Student: How does a nanobody grip a largely helical patch that mixes greasy side chains and tyrosine rings with polar groups needing partners once water leaves? That is the problem on this Clostridium phosphoesterase.

Target: MLIAVVSDTHRMNKFINLAKEAIKDADILIHLGDNIEDVEILERNFNGKVYAVAGNCDYSSKYPKEGIIEVCGKKIFYTHGDLYGVKSSINNIYYKGRELGADVVLFGHTHQQLIEKGEGVILMNPGSVSLPRLKGRYIGIIDIDDNGDIDTYLREIKE

Starting nanobody: QLQLQESGPGLVKPSETLSLTCTVSGGSVWVEGYRLGWIRQPPGKGLEWIGDINDSGITFYNPSLENRVTISVDTSKNQFSLKLSSVTAADTAVYYCARGGFTQVLGSPGGVRGQGTLVTVSS

Modelled complex:
């Protein structure tokens, strides 16, 4: 099961279309907000399931502020991150994930890609394809095999 | 190398204030790019983040505890502290002090954590 994670696309169609190519092999797309209208572009001709959350710059109630899904027996908690102060500390969101029994915690908001593996919980921020604050443009990939083993990595957006 | 050691009373009465000190040796308590904080593990449960203080002196607390928690740093003694007010039996836990970088989970194997001290809340 392959899950693509995209965040902070900020209505920049050039980079949204690049991300659209990069997600083509995924079974699931998770968009972490900023901005939820970009999901409409990403989901066109996408054959998998789509989940999304609203970010701090999203004013529509179409998507929730956070969500939980179960994939291959693994629990994924996903949110934009603004509600957990992720620009200042990842500890609040990490320990919220532990409280929820999450195997993976997904957030955005910082525009800075990160994979941090705590005790039993994997944190991932894919960064921003549109407005990265670190070198490179990425989407996140979560690969859960038939044994429930989780592999997480960043996929670079190539021009 | 850098070591963190918790100290304080092992027994606290309900409604009183739990007060712990973390003494830093082998390095400075205050280092740019790092935060200092506290985590705990109640009996039979997982680790819980209490809060931390960043390298600008700004504190961040677990929302479930934030009205009861104070974290402070004393650079002259190379120490930082935790105060948790109005304790109940639910606050019985092993308490750890820790230091970590901004992108590290506080108390993770990649950071520095004390050996822990048991604090029991009982009459």
């Amino acid at each position: 099961m392959l899950i693509a994670v995209v965040s902070d696309t900020h209505r920049m169609n050039k980079f949204i279309n690049l991300a659209k190519e990069a997600i083509k092999d995924a079974d699931i797309l998770i968009h972490l907000g900023d901005n939820i209208e970009d999901v409409e572009i990403l989901e066109r001709n996408f054959n998998g399931k789509v989940y999304a959350v609203a970010g701090n710059c999203d004013y529509s109630s179409k998507y929730p502020k956070e969500g939980i899904i179960e994939v291959c027996g693994k629990k994924i908690f996903y949110t934009h991150g603004d509600l957990y102060g992720v620009k200042s500390s990842i500890n609040n969101i990490y320990y919220k994930g532990r409280e929820l029994g999450a195997d993976v915690v997904l957030f955005g908001h910082t525009h800075q890609q990160l994979i941090e593996k705590g005790e039993g919980v994997i944190l991932m921020n894919p960064g921003s394809v549109s407005l990265p604050r670190l070198k490179g443009r990425y989407i996140g990939i979560i690969d859960i095999d038939d044994n429930g083993d989780i592999d997480t990595y960043l996929r670079e957006i190539k021009e | 190398q850098l070591q963190l050691q918790e100290s304080g009373p092992g027994l606290v009465k309900p409604s009183e204030t739990l007060s712990l000190t973390c003494t830093v040796s082998g390095g400075s308590v205050w280092v740019e790019g790092y935060r200092l904080g506290w985590i705990r593990q109640p009996p039979g449960k997982g680790l819980e983040w209490i809060g931390d203080i960043n390298d600008s002196g700004i504190t961040f607390y677990n929302p479930s505890l934030e009205n009861r928690v104070t974290i402070s740093v004393d650079t002259s003694k190379n120490q930082f502290s935790l105060k948790l007010s109005s304790v109940t039996a639910a606050d019985t836990a092993v308490y750890y002090c820790a230091r970590g970088g901004f992108t590290q989970v506080l108390g993770s194997p990649g950071g520095v954590r004390g050996q822990g001290t048991l604090v029991t809340v009982s009459s």

Tutor: Every verdict here comes from computed structures and computed rankings, not from measurement. Numbering runs sequentially along each chain, without an antibody scheme. Each design is compared with the template, the best so far, whose substitutions carry forward.

Student: Is binding lower or higher after D52M, V105Y, L106I and S108G in the nanobody?

Tutor: Lower, by prediction. In the template, D52 in CDR2 hydrogen-bonds to target N91, while V105 in CDR3 rests against target Y94 and Y95. Methionine cannot replace that polar bond, and tyrosine may crowd the site, but the variant has no reliable placement to confirm either idea.

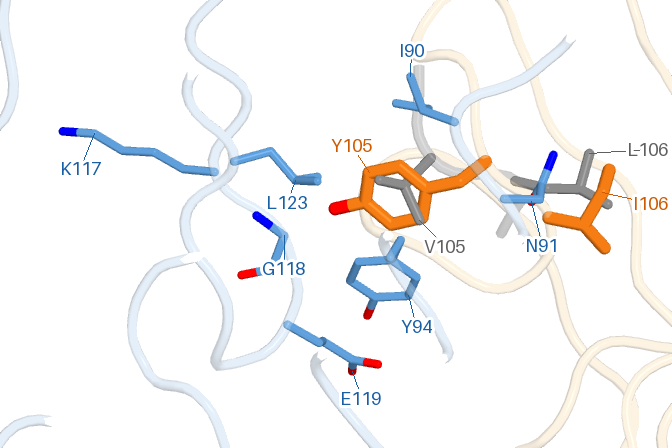
Binder V105Y and L106I near target N91 and Y94, with old side chains gray, new ones orange and target residues blue. The close-ups each come from a single predicted structure, whose polar contacts are dashed; the text counts only contacts that most of the models share.

Student: Is the F60T, V105Y, L106H, P109N variant worse than the template?

Tutor: Yes, it is predicted to be worse. Template F60 in CDR2 leans on target S88, and the L106 backbone hydrogen-bonds to target N91 and Y95. Replacing proline might loosen CDR3, though the new binding geometry is uncertain.

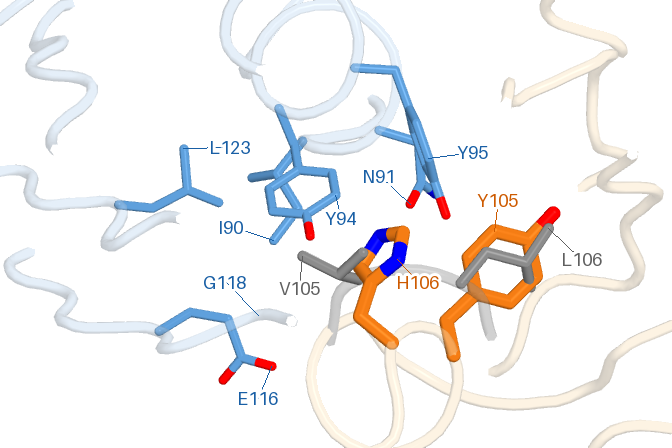
Binder L106H and V105Y overlaid on the template's pose, near target N91, Y94 and Y95.

Student: Are D52G, F102I, Q104N and V105W bad news for binding?

Tutor: Yes, modelled binding suffers, and no clear arrangement emerges. Binder F102 and Q104 only graze the target, so likelier causes are losing the D52 carboxylate or forcing tryptophan into valine's space.

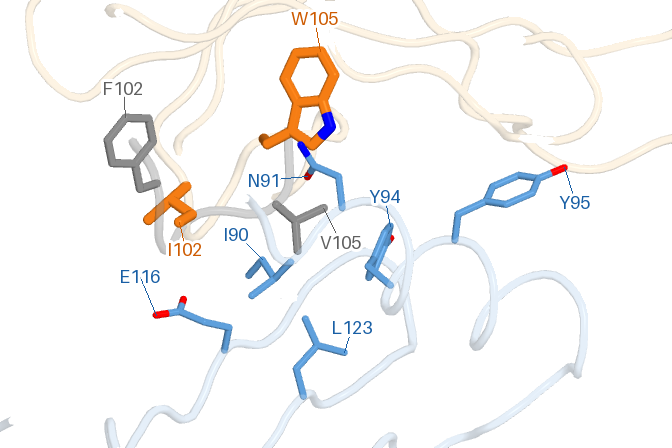
Binder V105W and F102I near target I90, Y94 and Y95.

Student: Would Q104T with V105I make binding worse or better?

Tutor: Worse, as computed. Besides packing, V105 hydrogen-bonds through its backbone to target E116. Even one extra carbon might displace that backbone, but the variant's contacts are unresolved and Q104T could also be responsible.

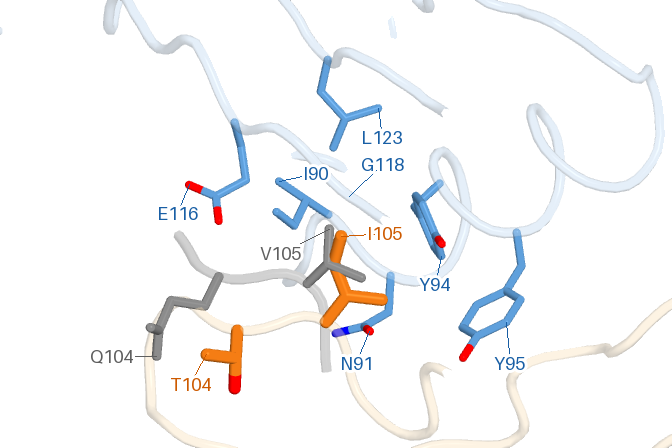
Binder V105I and Q104T near target Y94, Y95 and E116.

Student: Tell me whether R35K with T103P raises binding.

Tutor: It doesn't; predicted binding falls. R35 in CDR1 hydrogen-bonds to the backbone of target S88, while T103 brushes target L114. Lysine has less reach, and proline may distort CDR3; without a trustworthy structure, both remain guesses.

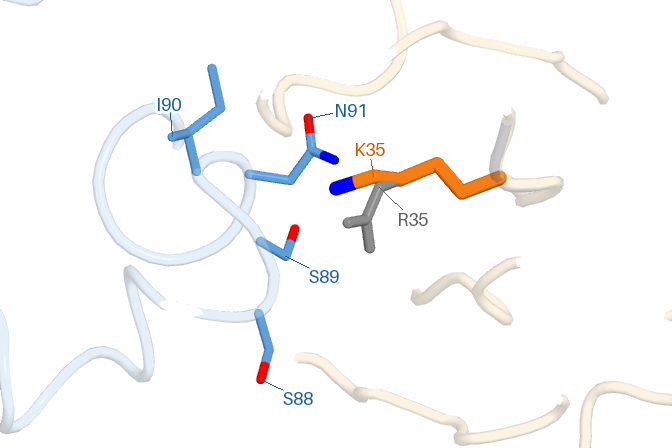
Binder R35K overlaid on the template's pose, near target S88 and S89.

Student: Do Q104H and V105Q leave binding lower or higher?

Tutor: Lower in the prediction, with no settled placement. Q104 has only faint contacts to lose, whereas V105 lies against the target's tyrosines, which plausibly suit a compact hydrocarbon better than a polar amide.

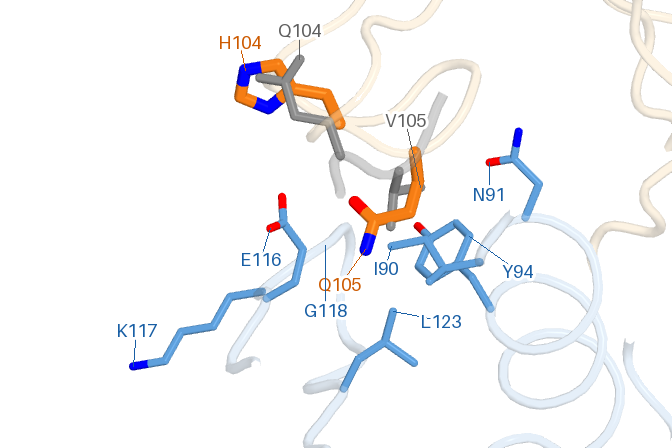
Binder V105Q and Q104H near target I90, Y94 and E116.

Student: Is the F102Y, S108Y design worse than the template?

Tutor: Yes, it is expected to bind less well. These CDR3 residues originally just skim target I90 and E116, respectively. The variant cannot be placed confidently, and those light contacts don't explain the loss.

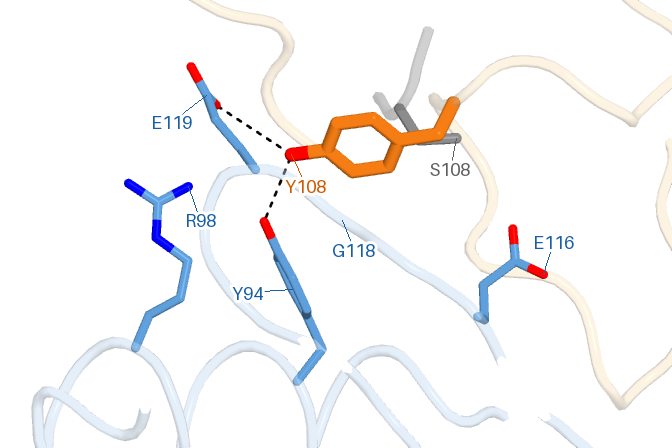
Binder S108Y near target Y94, R98 and E116.

Student: Is R35Q with F60Y bad news?

Tutor: No, good news: predicted binding rises greatly, and this becomes the template. Q35 hydrogen-bonds to target N91 in place of arginine's bond to S88. Y60 keeps the ring packing against target S88 and adds a hydrogen bond to it, while binder D52 gains one to target S89. This richer polar network probably helps, though neither substitution can be credited alone.

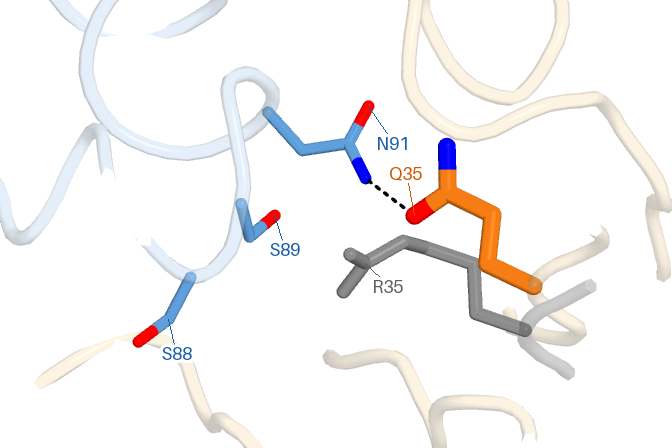
Binder R35Q near target S88, S89 and N91.

Student: Would T103Y and L106V make things worse or better?

Tutor: Far worse, by prediction, leaving no dependable pose. Template T103 packs against target L114, where tyrosine may be too large. Valine branches close to the backbone and could disturb the bonds from position 106 to target N91 and Y95.

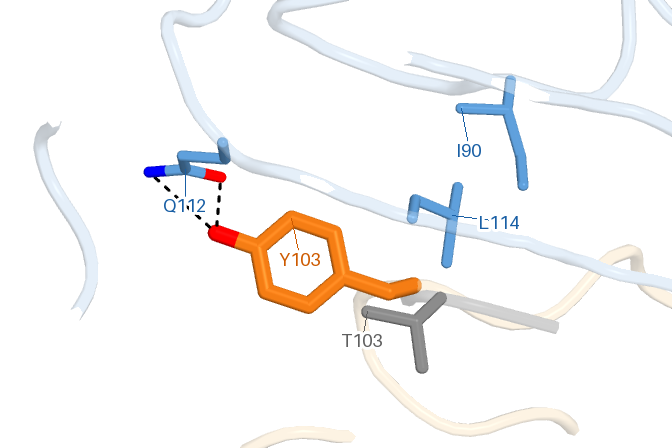
Binder T103Y near target I90, Q112 and L114.

Student: Say whether Q35R, Y60N, G101S and F102S together raise binding.

Tutor: They do in the model, and all four carry forward. R35 trades glutamine's bond with target N91 for one to the S88 backbone, and also packs against S89. N60 loses tyrosine's hydrogen bond but nestles against both target serines. Position 101 still makes no steady contact, and 102 still grazes target I90. Closer packing around the serines may contribute, but the contacts don't settle it.

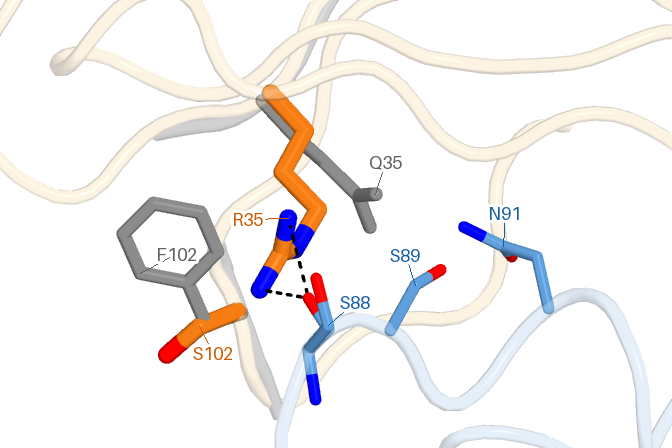
Binder Q35R and F102S with target S88, S89 and N91.

Student: Is binding lower or higher with V31S, S102V, Q104T and V105I?

Tutor: Much lower, as computed, with the geometry undetermined. Template V31 and S102 contribute little contact, but V105 now fits against target I90, Y94 and E116. Q104T and V105I again appear together in a losing design, suggesting this stretch tolerates little reshaping.

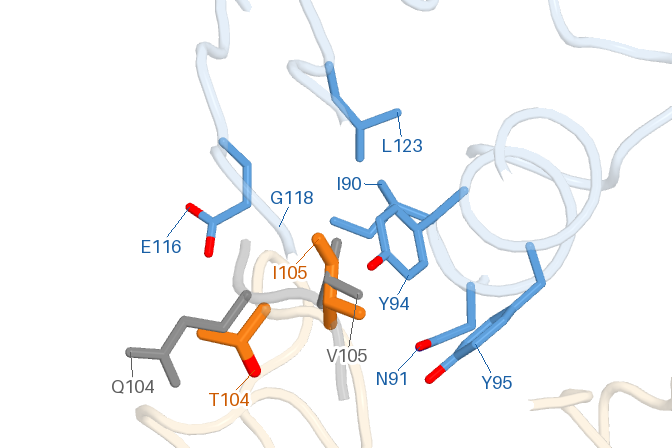
Binder V105I and Q104T near target I90, Y94 and E116.

Student: Is the D52V, T103K, V105I, L106K variant worse?

Tutor: Yes, it is predicted to be far worse, and its placement is unclear. Valine cannot reproduce D52's hydrogen bonds to target S89 and N91, and lysine at 103 would bring charge beside the target's greasy L114. Any of the four could contribute.

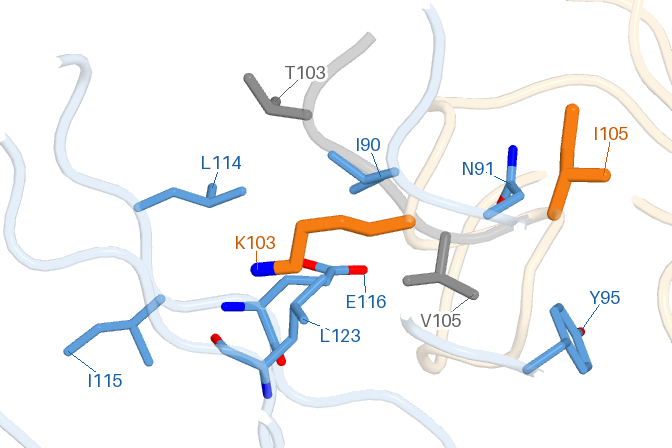
Binder V105I and T103K overlaid on the template's pose, near target I90, L114 and E116.

Student: Do N60Q and L106Q spell trouble?

Tutor: Yes, modelled binding suffers badly, with no convincing pose. Template N60 sits against the target serines, and L106 packs against target N91 besides making its backbone bonds. A longer amide at 60 or a polar group at 106 could spoil those fits.

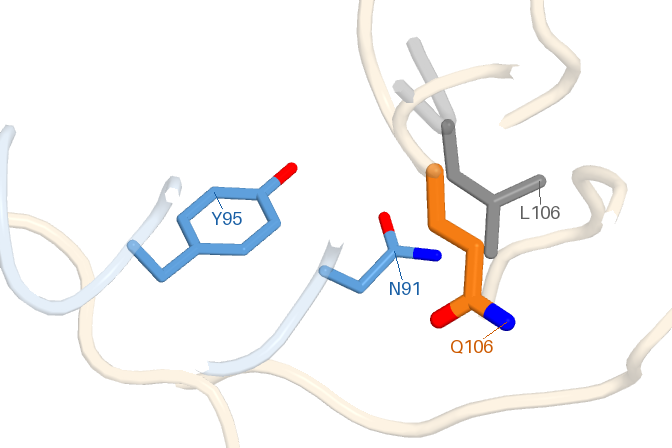
Binder L106Q near target N91 and Y95.

Student: Would W30S with R35L make the binder worse or better?

Tutor: Better, by prediction, so this is the new template. Position 30 in CDR1 has no stable target contact before or after. L35 gives up arginine's bond to target S88 and packing against S89, only brushing those residues and N91. That bond appears dispensable, but these contacts don't explain the gain.

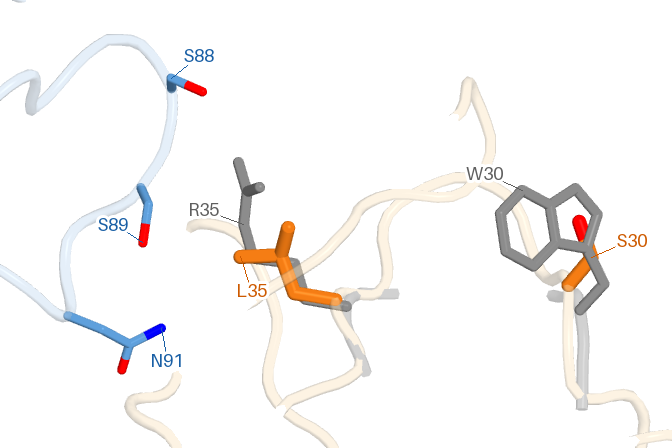
Binder R35L and W30S with target S88, S89 and N91.

Student: Do D52K and S108G raise binding?

Tutor: They don't; predicted binding drops sharply. Template D52 hydrogen-bonds to target S89 and N91, while S108 only grazes target E116. A long, positive lysine cannot accept hydrogen bonds as aspartate does, making it the likelier cause, though the variant's placement is too uncertain to tell.

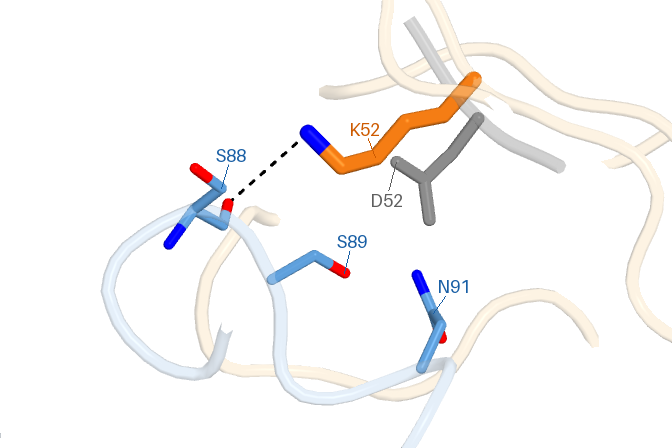
Binder D52K near target S88, S89 and N91.

Student: Is binding lower or higher after N60Q with T103N?

Tutor: Much lower, as modelled. Template N60 now hydrogen-bonds to target S88 and packs against S89, whereas Q60 merely skims them, along with Y84 and G85. N103 keeps threonine's contact with target L114, but binder V105 shifts its packing from target I90 and E116 to Y95. Glutamine's amide may sit poorly here, although T103N could share the blame.

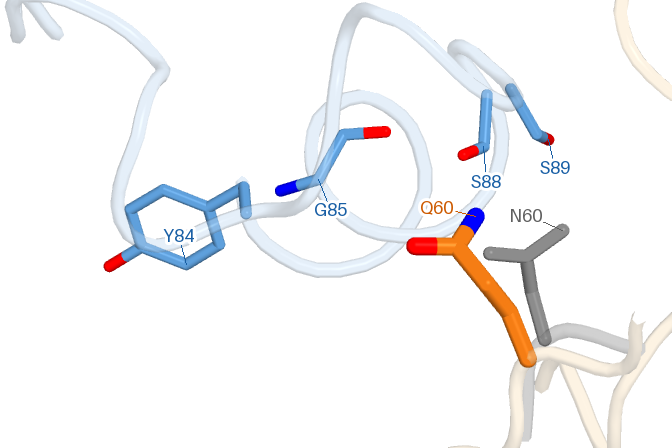
Binder N60Q near target Y84, G85, S88 and S89.

Student: Which design ranks highest overall?

Tutor: The template that gained W30S and R35L. It also differs from the start by F60N, G101S and F102S, and is predicted to bind far better, through a confidently modelled interface.

Its sequence: QLQLQESGPGLVKPSETLSLTCTVSGGSVSVEGYLLGWIRQPPGKGLEWIGDINDSGITNYNPSLENRVTISVDTSKNQFSLKLSSVTAADTAVYYCARGSSTQVLGSPGGVRGQGTLVTVSS

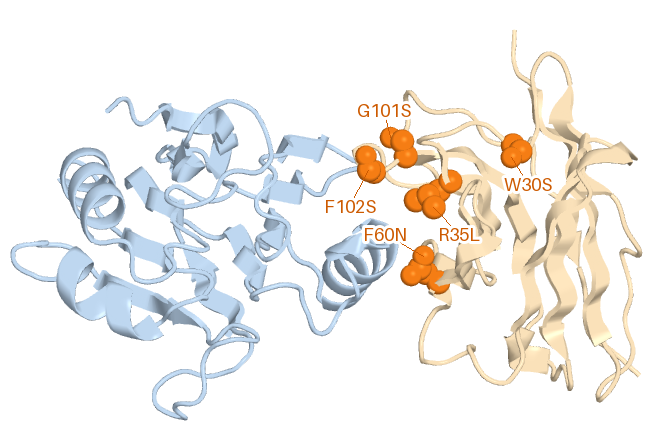
The whole final complex, with the target pale blue, the binder pale orange and side chains that differ from the start as orange spheres.

Student: What does this target want from a binder?

Tutor: The predictions favor a CDR3 with threonine at 103 against target L114, a compact valine at 105 against target I90, Y94 and E116, and leucine at 106. Backbone hydrogen bonds from the last two reach target E116, N91 and Y95. In CDR2 they favor short polar side chains, with D52 bonding to target S89 and N91, and N60 to target S88. Framework I39 and W49 supply nonpolar packing around target Y95, and binder P109 rests on target G118 and E119.

They disfavor enlarging 105 or replacing D52, T103 or L106, although those substitutions always came with others, so each position's share remains an inference.